# Mutating a minibinder against a Frisingicoccus MarR regulator

The binder covered a mostly helical surface of a DNA-binding MarR family transcriptional regulator from Frisingicoccus: a stretch rich in methionine and phenylalanine, with loops and basic side chains nearby.

Target: MENKEIQEEMFRAMFRLKHLNMSGMLKDISIGEYKILEMCSGCPAFDDGEDGASVSGMAAQMRVSAPAVSRLLKGMEGKDYIVRQVDAKDRRNTRVFITETGRAKQEECCEIFQNYTKRVFGRMGEDNMLQLLNLFNQMLGVMEDELKKTEKGDRIC

Starting binder, 84 residues: SPSLFFQIFLAMFKYAVASYFVDIPEELSKATDEFMIDMMKNQDDVEELRRIAHEFRDYVKKNYPDSQLAIDFSKEMVEIIDSQ

A model of the two together, with the target as the first chain:
């Protein structure tokens, strides 16, 4: 059994995945900035019922610090993608609203990713995509069955 | 061990996928690549893995406190190795 060879190939595949430069398809916007545009355009009001996105809410969802979000927002403001307003009820809160320029940019980026996805799926073809899905589901089934065996054995012992 | 490899691989895979949705400074990306390569090169030497993981965790905490993704990844790797 070439377990070490399989492990090396798994690592190589994962490393190739990590280095796909998909964000390089975007112009004048980072992936973090694009995620902020998505959150501002599709995010419902937060629990306080106020319009716009909150900095703290975005930081939590993006898994970065609030200062890091604020730095992205400053650059996005300079590009006219968003506007910031200090919450009149709580000056520690900043509400973020997408502009028409920002919405146009978000739609441009969405189209770029959709076209890339279409080209990839088109070149793979339906048969290959179905085979990949079938193998993935088969692996999940094996993993679930093995967990059931471990739970029963561990709990009895 | 196969179990250790699988735990390391899953942690790295989760990070690789999550990194598509976060801006990563170029220098952090390079340091993370070196860390991943070093971990895989030394997978048969748990004490060396522990040294590498603890050094990376300390490096990230000191130099990139704003990257919660990298902080979480580095802590997870230490936890995996220290459980051995």
């Amino acid at each position: 059994m070439e377990n070490k060879e399989i492990q090396e190939e798994m690592f190589r595949a994962m490393f190739r995945l990590k280095h796909l430069n998909m964000s390089g398809m975007l112009k004048d916007i980072s992936i973090g900035e694009y995620k902020i545009l998505e959150m501002c355009s599709g995010c419902p009001a937060f629990d306080d019922g106020e319009d716009g996105a909150s900095v703290s809410g975005m930081a939590a969802q993006m898994r970065v610090s609030a200062p890091a979000v604020s730095r992205l927002l400053k650059g996005m403001e300079g590009k006219d993608y968003i506007v910031r307003q200090v919450d009149a009820k709580d000056r520690r809160n900043t509400r973020v609203f997408i502009t028409e320029t920002g919405r146009a940019k978000q739609e441009e980026c969405c189209e770029i990713f959709q076209n890339y996805t279409k080209r990839v799926f088109g070149r793979m073809g339906e048969d290959n995509m179905l085979q990949l899905l079938n193998l993935f589901n088969q692996m999940l089934g094996v993993m679930e069955d093995e967990l059931k065996k471990t739970e029963k054995g561990d709990r009895i012992c | 061990s196969p179990s250790l490899f699988f735990q390391i691989f899953l942690a790295m895979f989760k990070y690789a996928v999550a990194s598509y949705f976060v801006d990563i400074p170029e220098e952090l990306s390079k340091a993370t690549d070196e860390f991943m390569i070093d971990m895989m090169k030394n997978q048969d030497d748990v004490e060396e893995l522990r040294r590498i993981a603890h050094e990376f965790r300390d490096y990230v905490k000191k130099n990139y406190p704003d990257s919660q993704l990298a902080i979480d990844f580095s802590k997870e790797m230490v936890e995996i190795i220290d459980s051995q």

All structures and binding outcomes were computed, not measured.

## 1. Ala16 to Tyr, Asp33 to Thr

Binder Ala16, in helix 1, lay against target Met14 and Lys18. Binder Asp33, in helix 2, touched target Phe15, salt-bridged Lys18 and hydrogen-bonded His19. The design ranked far below the start and could not be placed reliably. Crowding at 16 or the lost charge could have been responsible.

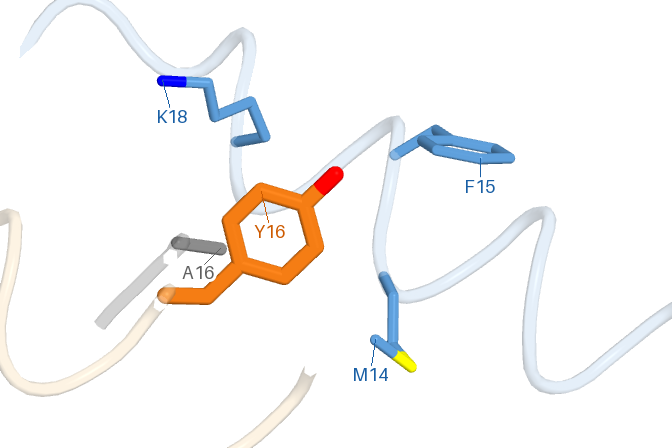
Binder Ala16 to Tyr, old side chain gray and new orange, with target Met14, Phe15 and Lys18 in blue. These views use one predicted model apiece and draw its polar contacts as dashes; some don't hold up in repeat predictions, and the text doesn't count them.

## 2. Val17 to Phe, Asp66 to Ala

Binder Val17 grazed target Leu17, while the binder's loop residue Asp66 hydrogen-bonded target Ser65 and paired with Arg71. Predicted affinity decreased sharply from the start, leaving the pose uncertain. Alanine's inability to make either polar side-chain contact may have contributed.

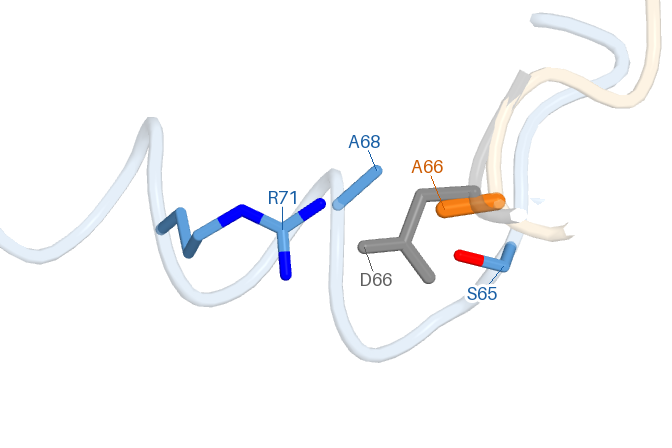
Binder Asp66 to Ala beside target Ser65, Ala68 and Arg71.

## 3. Asp23 to Thr, Gln43 to Ser

In the binder's loops, Asp23 hydrogen-bonded target Ser30 and the backbone of Ile31 and Gly32, and Gln43 brushed target Gln7. This design came out far behind the start, with no dependable binding mode. Threonine probably could not replace a carboxylate facing backbone amides.

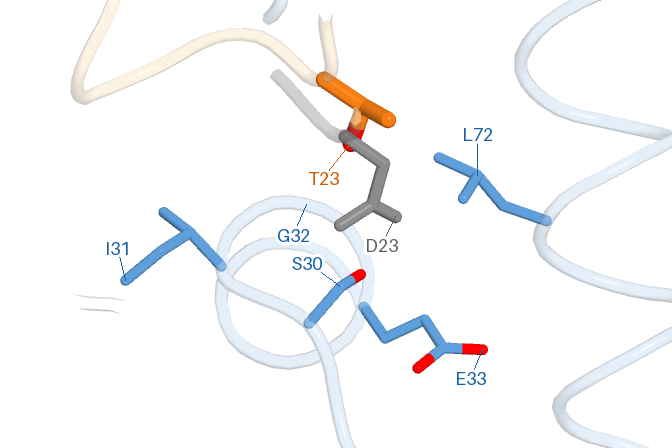
Binder Asp23 to Thr near target Ser30, Ile31 and Gly32.

## 4. Phe9 to Met, Asp23 to Gly

Binder Phe9, in helix 1, rested on target Met10 and Met14, while binder Asp23 held the target's Ser30 region. The design was predicted to bind much more weakly than the start, and its placement was unresolved. Glycine may have both removed an anchor and loosened the loop.

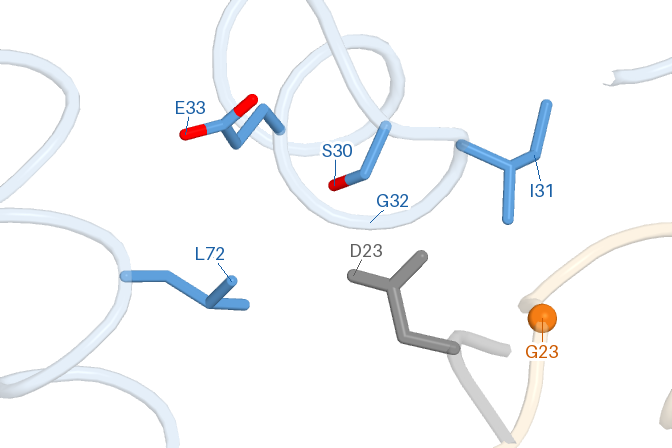
Binder Asp23 to Gly, overlaid on the earlier pose, with target Ser30, Ile31 and Gly32.

## 5. Asp33 to Ile, Met36 to Tyr

On binder helix 2, Asp33 engaged target Phe15, Lys18 and His19, and Met36 touched target Phe11, Phe15 and Lys18. The pair ranked far lower than the start. No trustworthy complex emerged, perhaps because a charge pair was removed as bulk was added nearby.

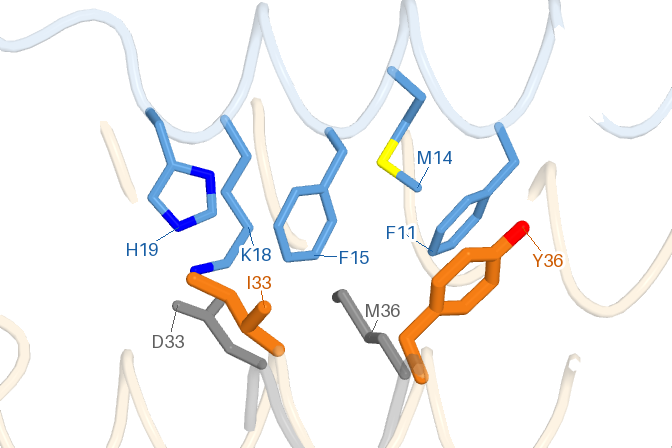
Binder Asp33 to Ile and Met36 to Tyr, overlaid on the earlier pose, with target Phe11, Phe15, Lys18 and His19.

## 6. Ala16 to Ser, Val22 to Ala

Binder Ala16 sat against target Met14 and Lys18; binder Val22 skimmed target Ile31, Met62 and Val64. Relative to the start, these mutations were expected to hurt. The pose was too uncertain to explain why, though both reduced hydrophobic character.

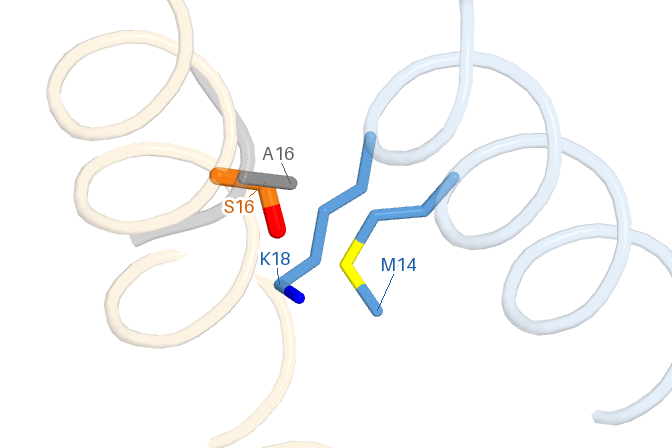
Binder Ala16 to Ser beside target Met14 and Lys18.

## 7. Met12 to Tyr, Tyr20 to His

In binder helix 1, Met12 touched target Phe11 and Met14. Binder Tyr20 contacted target Leu17, Leu20 and Met22 and hydrogen-bonded the Leu17 backbone. The design ranked higher than the start and became the best design so far.

Both new rings reached target Lys18, and His20 kept the backbone bond and target Leu20 while leaving Met22. Target Lys18 also gained a hydrogen bond to the binder's Ser29 backbone but lost binder Tyr15. Better enclosure of this lysine plausibly helped.

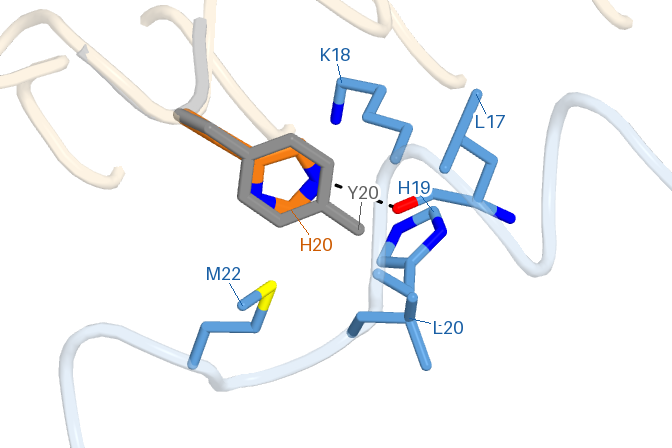
Binder Tyr20 to His among target Leu17, Lys18, Leu20 and Met22.

## 8. Phe21 to Met, Tyr64 to His

Binder Phe21, ending helix 1, only just reached target Ile31 and Lys35; binder Tyr64 had no lasting target contact. Predicted affinity increased over design 7, and both mutations were kept. Met21 settled against target Lys35, and binder Asp66 gained target Ala68. The flexible chain may have fitted where the ring could not.

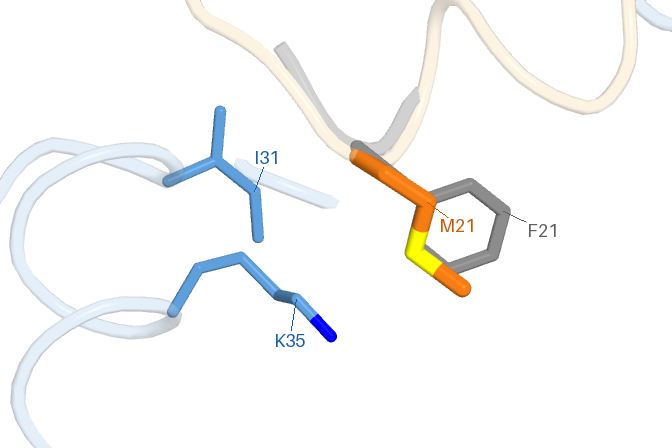
Binder Phe21 to Met beside target Ile31 and Lys35.

## 9. Phe13 to Tyr, Asp66 to Ser

Binder Phe13 covered target Met14 and Leu17, and binder Asp66 engaged target Ser65, Ala68 and Arg71. The prediction put this design far behind design 8, without a reliable pose. Losing the salt bridge was again a possible cause, as was placing a hydroxyl on a nonpolar patch.

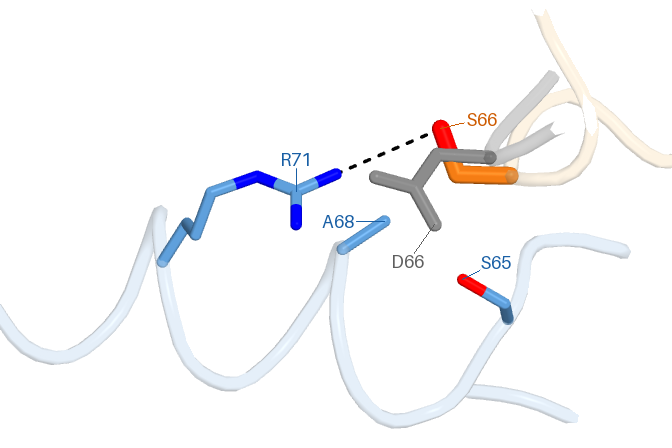
Binder Asp66 to Ser near target Ser65, Ala68 and Arg71.

## 10. Val22 to Ile, Gln68 to Trp

Binder Val22 now rested on target Met62 and Val64. In binder helix 4, Gln68 touched target Arg63 and bonded to it backbone to backbone. The design ranked about level with design 8, which was retained. Trp68 kept that bond and added target Val64 and Ser65, while Ile22 lost Val64, so the changes may have offset each other.

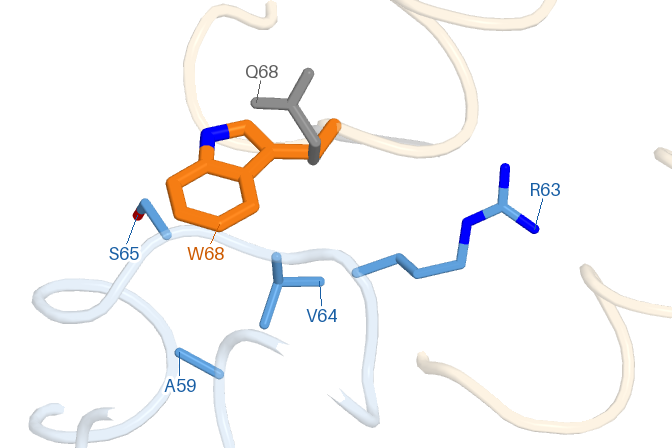
Binder Gln68 to Trp beside target Arg63, Val64 and Ser65.

## 11. Phe5 to Met, Tyr12 to Arg

Binder Phe5 touched target Gln7 and Met10, and binder Tyr12 spanned target Phe11, Met14, Phe15 and Lys18. Predicted affinity fell steeply from design 8, and the binder's position was uncertain. Arginine probably suited neither the nonpolar patch nor the neighboring lysine's positive charge.

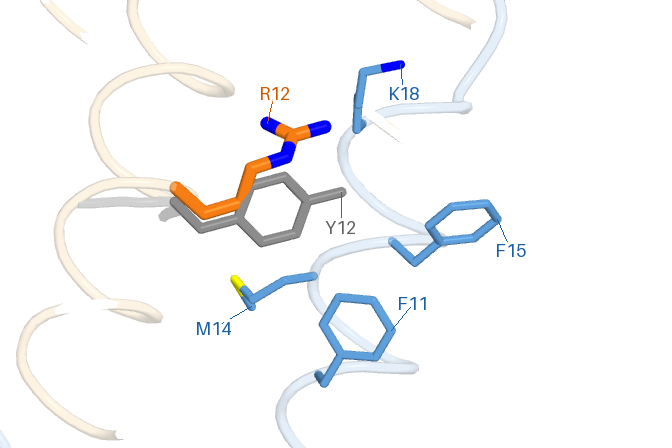
Binder Tyr12 to Arg, overlaid on the earlier pose, with target Phe11, Met14, Phe15 and Lys18.

## 12. Phe9 to Asn, Phe13 to Leu

Both binder rings lay on target Met14, with Phe9 also on target Met10 and Phe13 on target Leu17. Predicted binding was essentially unchanged, so design 8 stayed. Asn9 kept both methionine contacts and hydrogen-bonded target Gln7, perhaps compensating for Leu13 no longer reaching Leu17.

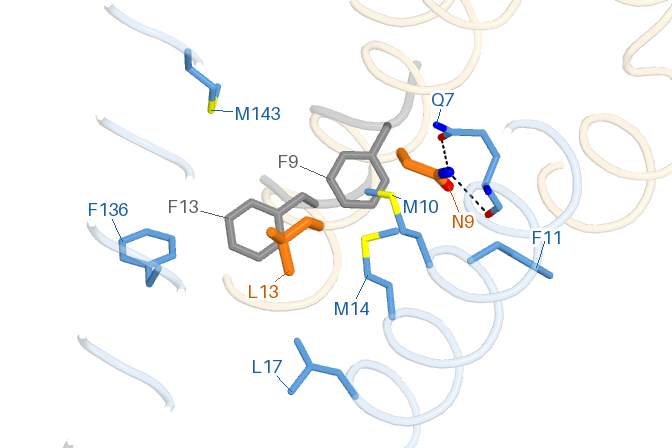
Binder Phe9 to Asn and Phe13 to Leu with target Gln7, Met10, Met14 and Leu17.

## 13. His20 to Gln, Asp44 to Thr

Binder His20 bonded to the target's Leu17 backbone and leaned on Lys18 and Leu20; binder Asp44, in a loop, paired with target Lys4. The design ranked far lower than design 8. Gln20 bonded to the target's Leu17 and Lys18 backbones but lacked the ring's packing, and Thr44 disengaged. Either loss could have outweighed the added hydrogen bond.

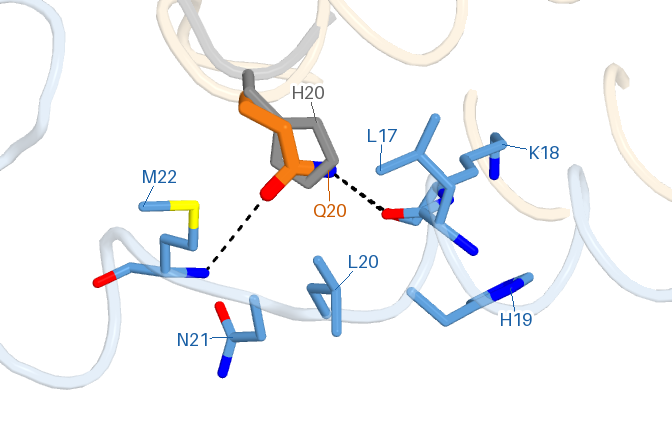
Binder His20 to Gln near target Leu17, Lys18 and Leu20.

## 14. Asp23 to Tyr, Gln43 to Ser

Binder Asp23 bonded to target Ser30, Ile31 and Gly32, while binder Gln43 grazed target Lys4 and Gln7. Compared with design 8, the mutations were expected to hurt greatly. Neither new residue held a steady contact. Since Gln43 had touched so little, the lost aspartate bonds were the likelier cause.

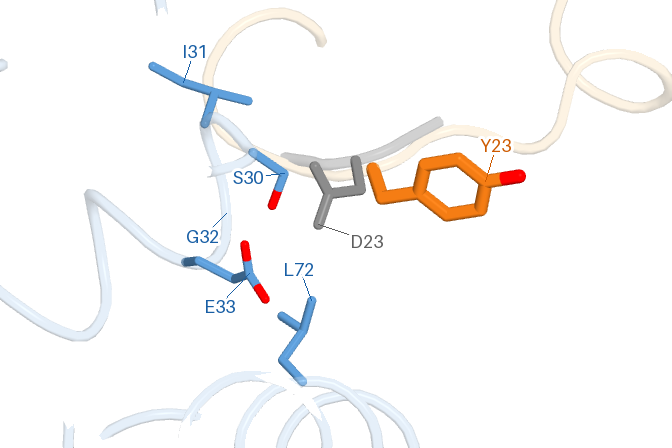
Binder Asp23 to Tyr with target Ser30, Ile31 and Gly32.

## 15. Asp23 to Asn, Met36 to Trp

Binder Asp23 held the same hydrogen bonds, and binder Met36 touched target Phe11. The design was predicted to bind far more weakly than design 8. Trp36 spread over target Phe11, Met14 and Phe15, but binder Tyr12 lost Phe11, and Asn23 merely brushed target Ser30, Gly32 and Leu72. Asparagine's similar shape did not preserve the bonds, suggesting that the charge mattered.

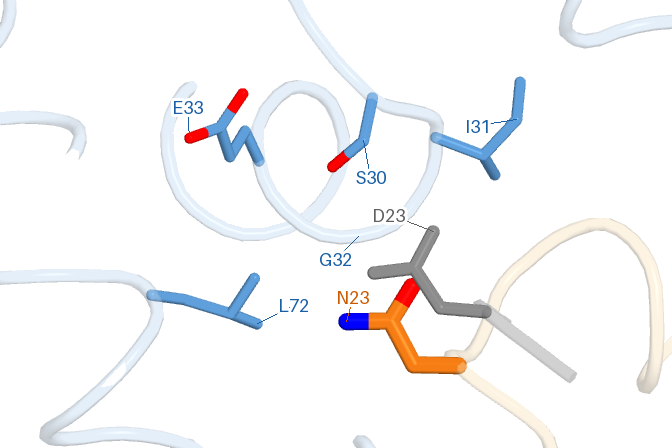
Binder Asp23 to Asn with target Ser30, Gly32 and Leu72.

## 16. Phe9 to Trp, Met21 to Glu

Binder Phe9 contacted target Met10 and Met14, and binder Met21 lay along target Lys35. This design came out ahead of design 8 in the prediction, and both mutations were carried forward.

Each kept its packing. Trp9 added a hydrogen bond to the target's Met10 backbone, Glu21 formed a salt bridge with target Lys35, and binder Thr32 reached target Lys18. Adding polar bonds without sacrificing packing probably explained the gain, though neither mutation was tested alone.

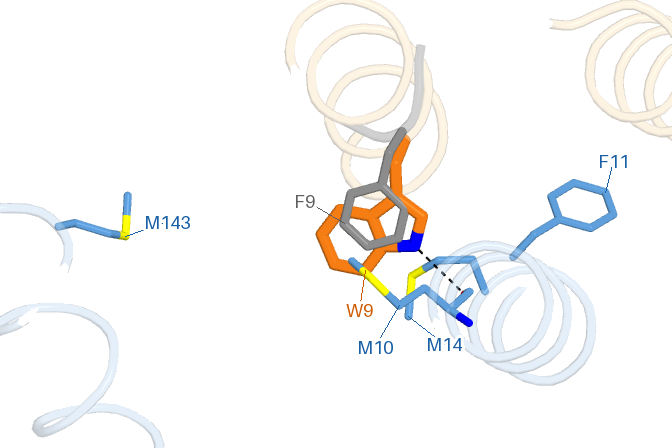
Binder Phe9 to Trp beside target Met10, Phe11 and Met14.

## 17. His20 to Met, Val22 to Ala

Binder His20 engaged target Leu17, Lys18 and Leu20, and binder Val22 touched target Met62 and Val64. Predicted affinity decreased from design 16. Met20 contacted target Leu17 and Met22 without the backbone bond, and Ala22 only skimmed target Ile31. Both losses may have counted.

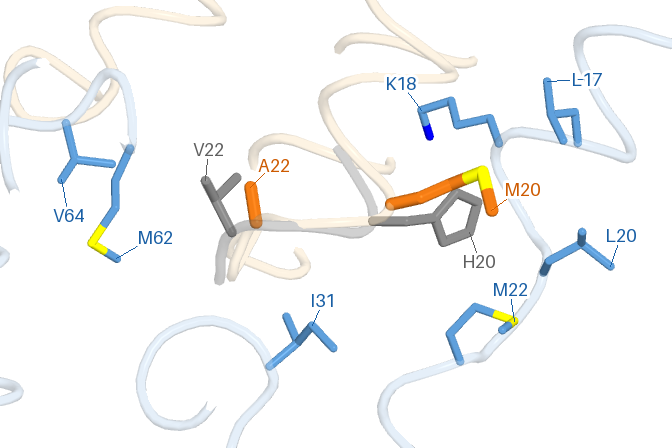
Binder His20 to Met and Val22 to Ala with target Leu17, Met22, Ile31, Met62 and Val64.

## What the predictions favor

Design 16 was best overall and ranked far above the start, carrying Phe9 to Trp, Met12 to Tyr, Tyr20 to His, Phe21 to Glu and Tyr64 to His.

Final binder: SPSLFFQIWLAYFKYAVASHEVDIPEELSKATDEFMIDMMKNQDDVEELRRIAHEFRDYVKKNHPDSQLAIDFSKEMVEIIDSQ

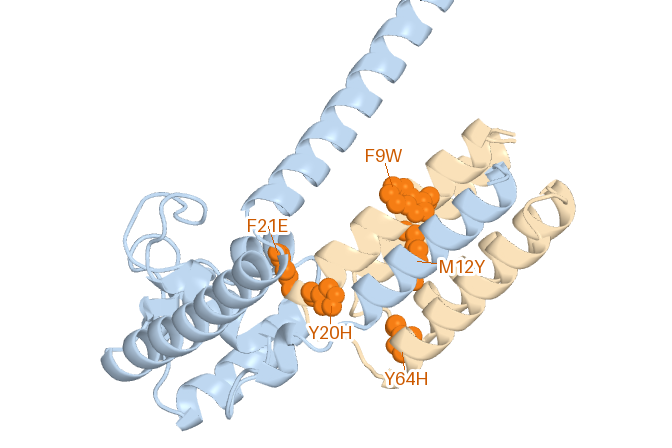
The final complex, target pale blue and binder pale orange, with side chains that differ from the start as orange spheres.

Because mutations came in pairs, preferences at single positions remain inferences. Along the target's Met10 to Leu20 stretch, the predictions favor rings with polar groups: binder Trp9, Tyr12 and His20, with Trp9 and His20 also bonding to the target backbone. They favor small Ala16 among these rings, and a branched hydrophobic residue at binder position 22 against target Met62.

Around that core, they favor acids: binder Asp23 at target Ser30 to Gly32, where every replacement accompanied a large predicted loss, and binder Glu21, Asp33, Asp44 and Asp66 opposite target Lys35, Lys18, Lys4 and Arg71, respectively. Binder positions 9, 13 and 68 tolerated some variation. The predictions argue against removing those aspartates, enlarging position 16, placing a positive charge at 12, or trading the ring at 20 for a flexible chain.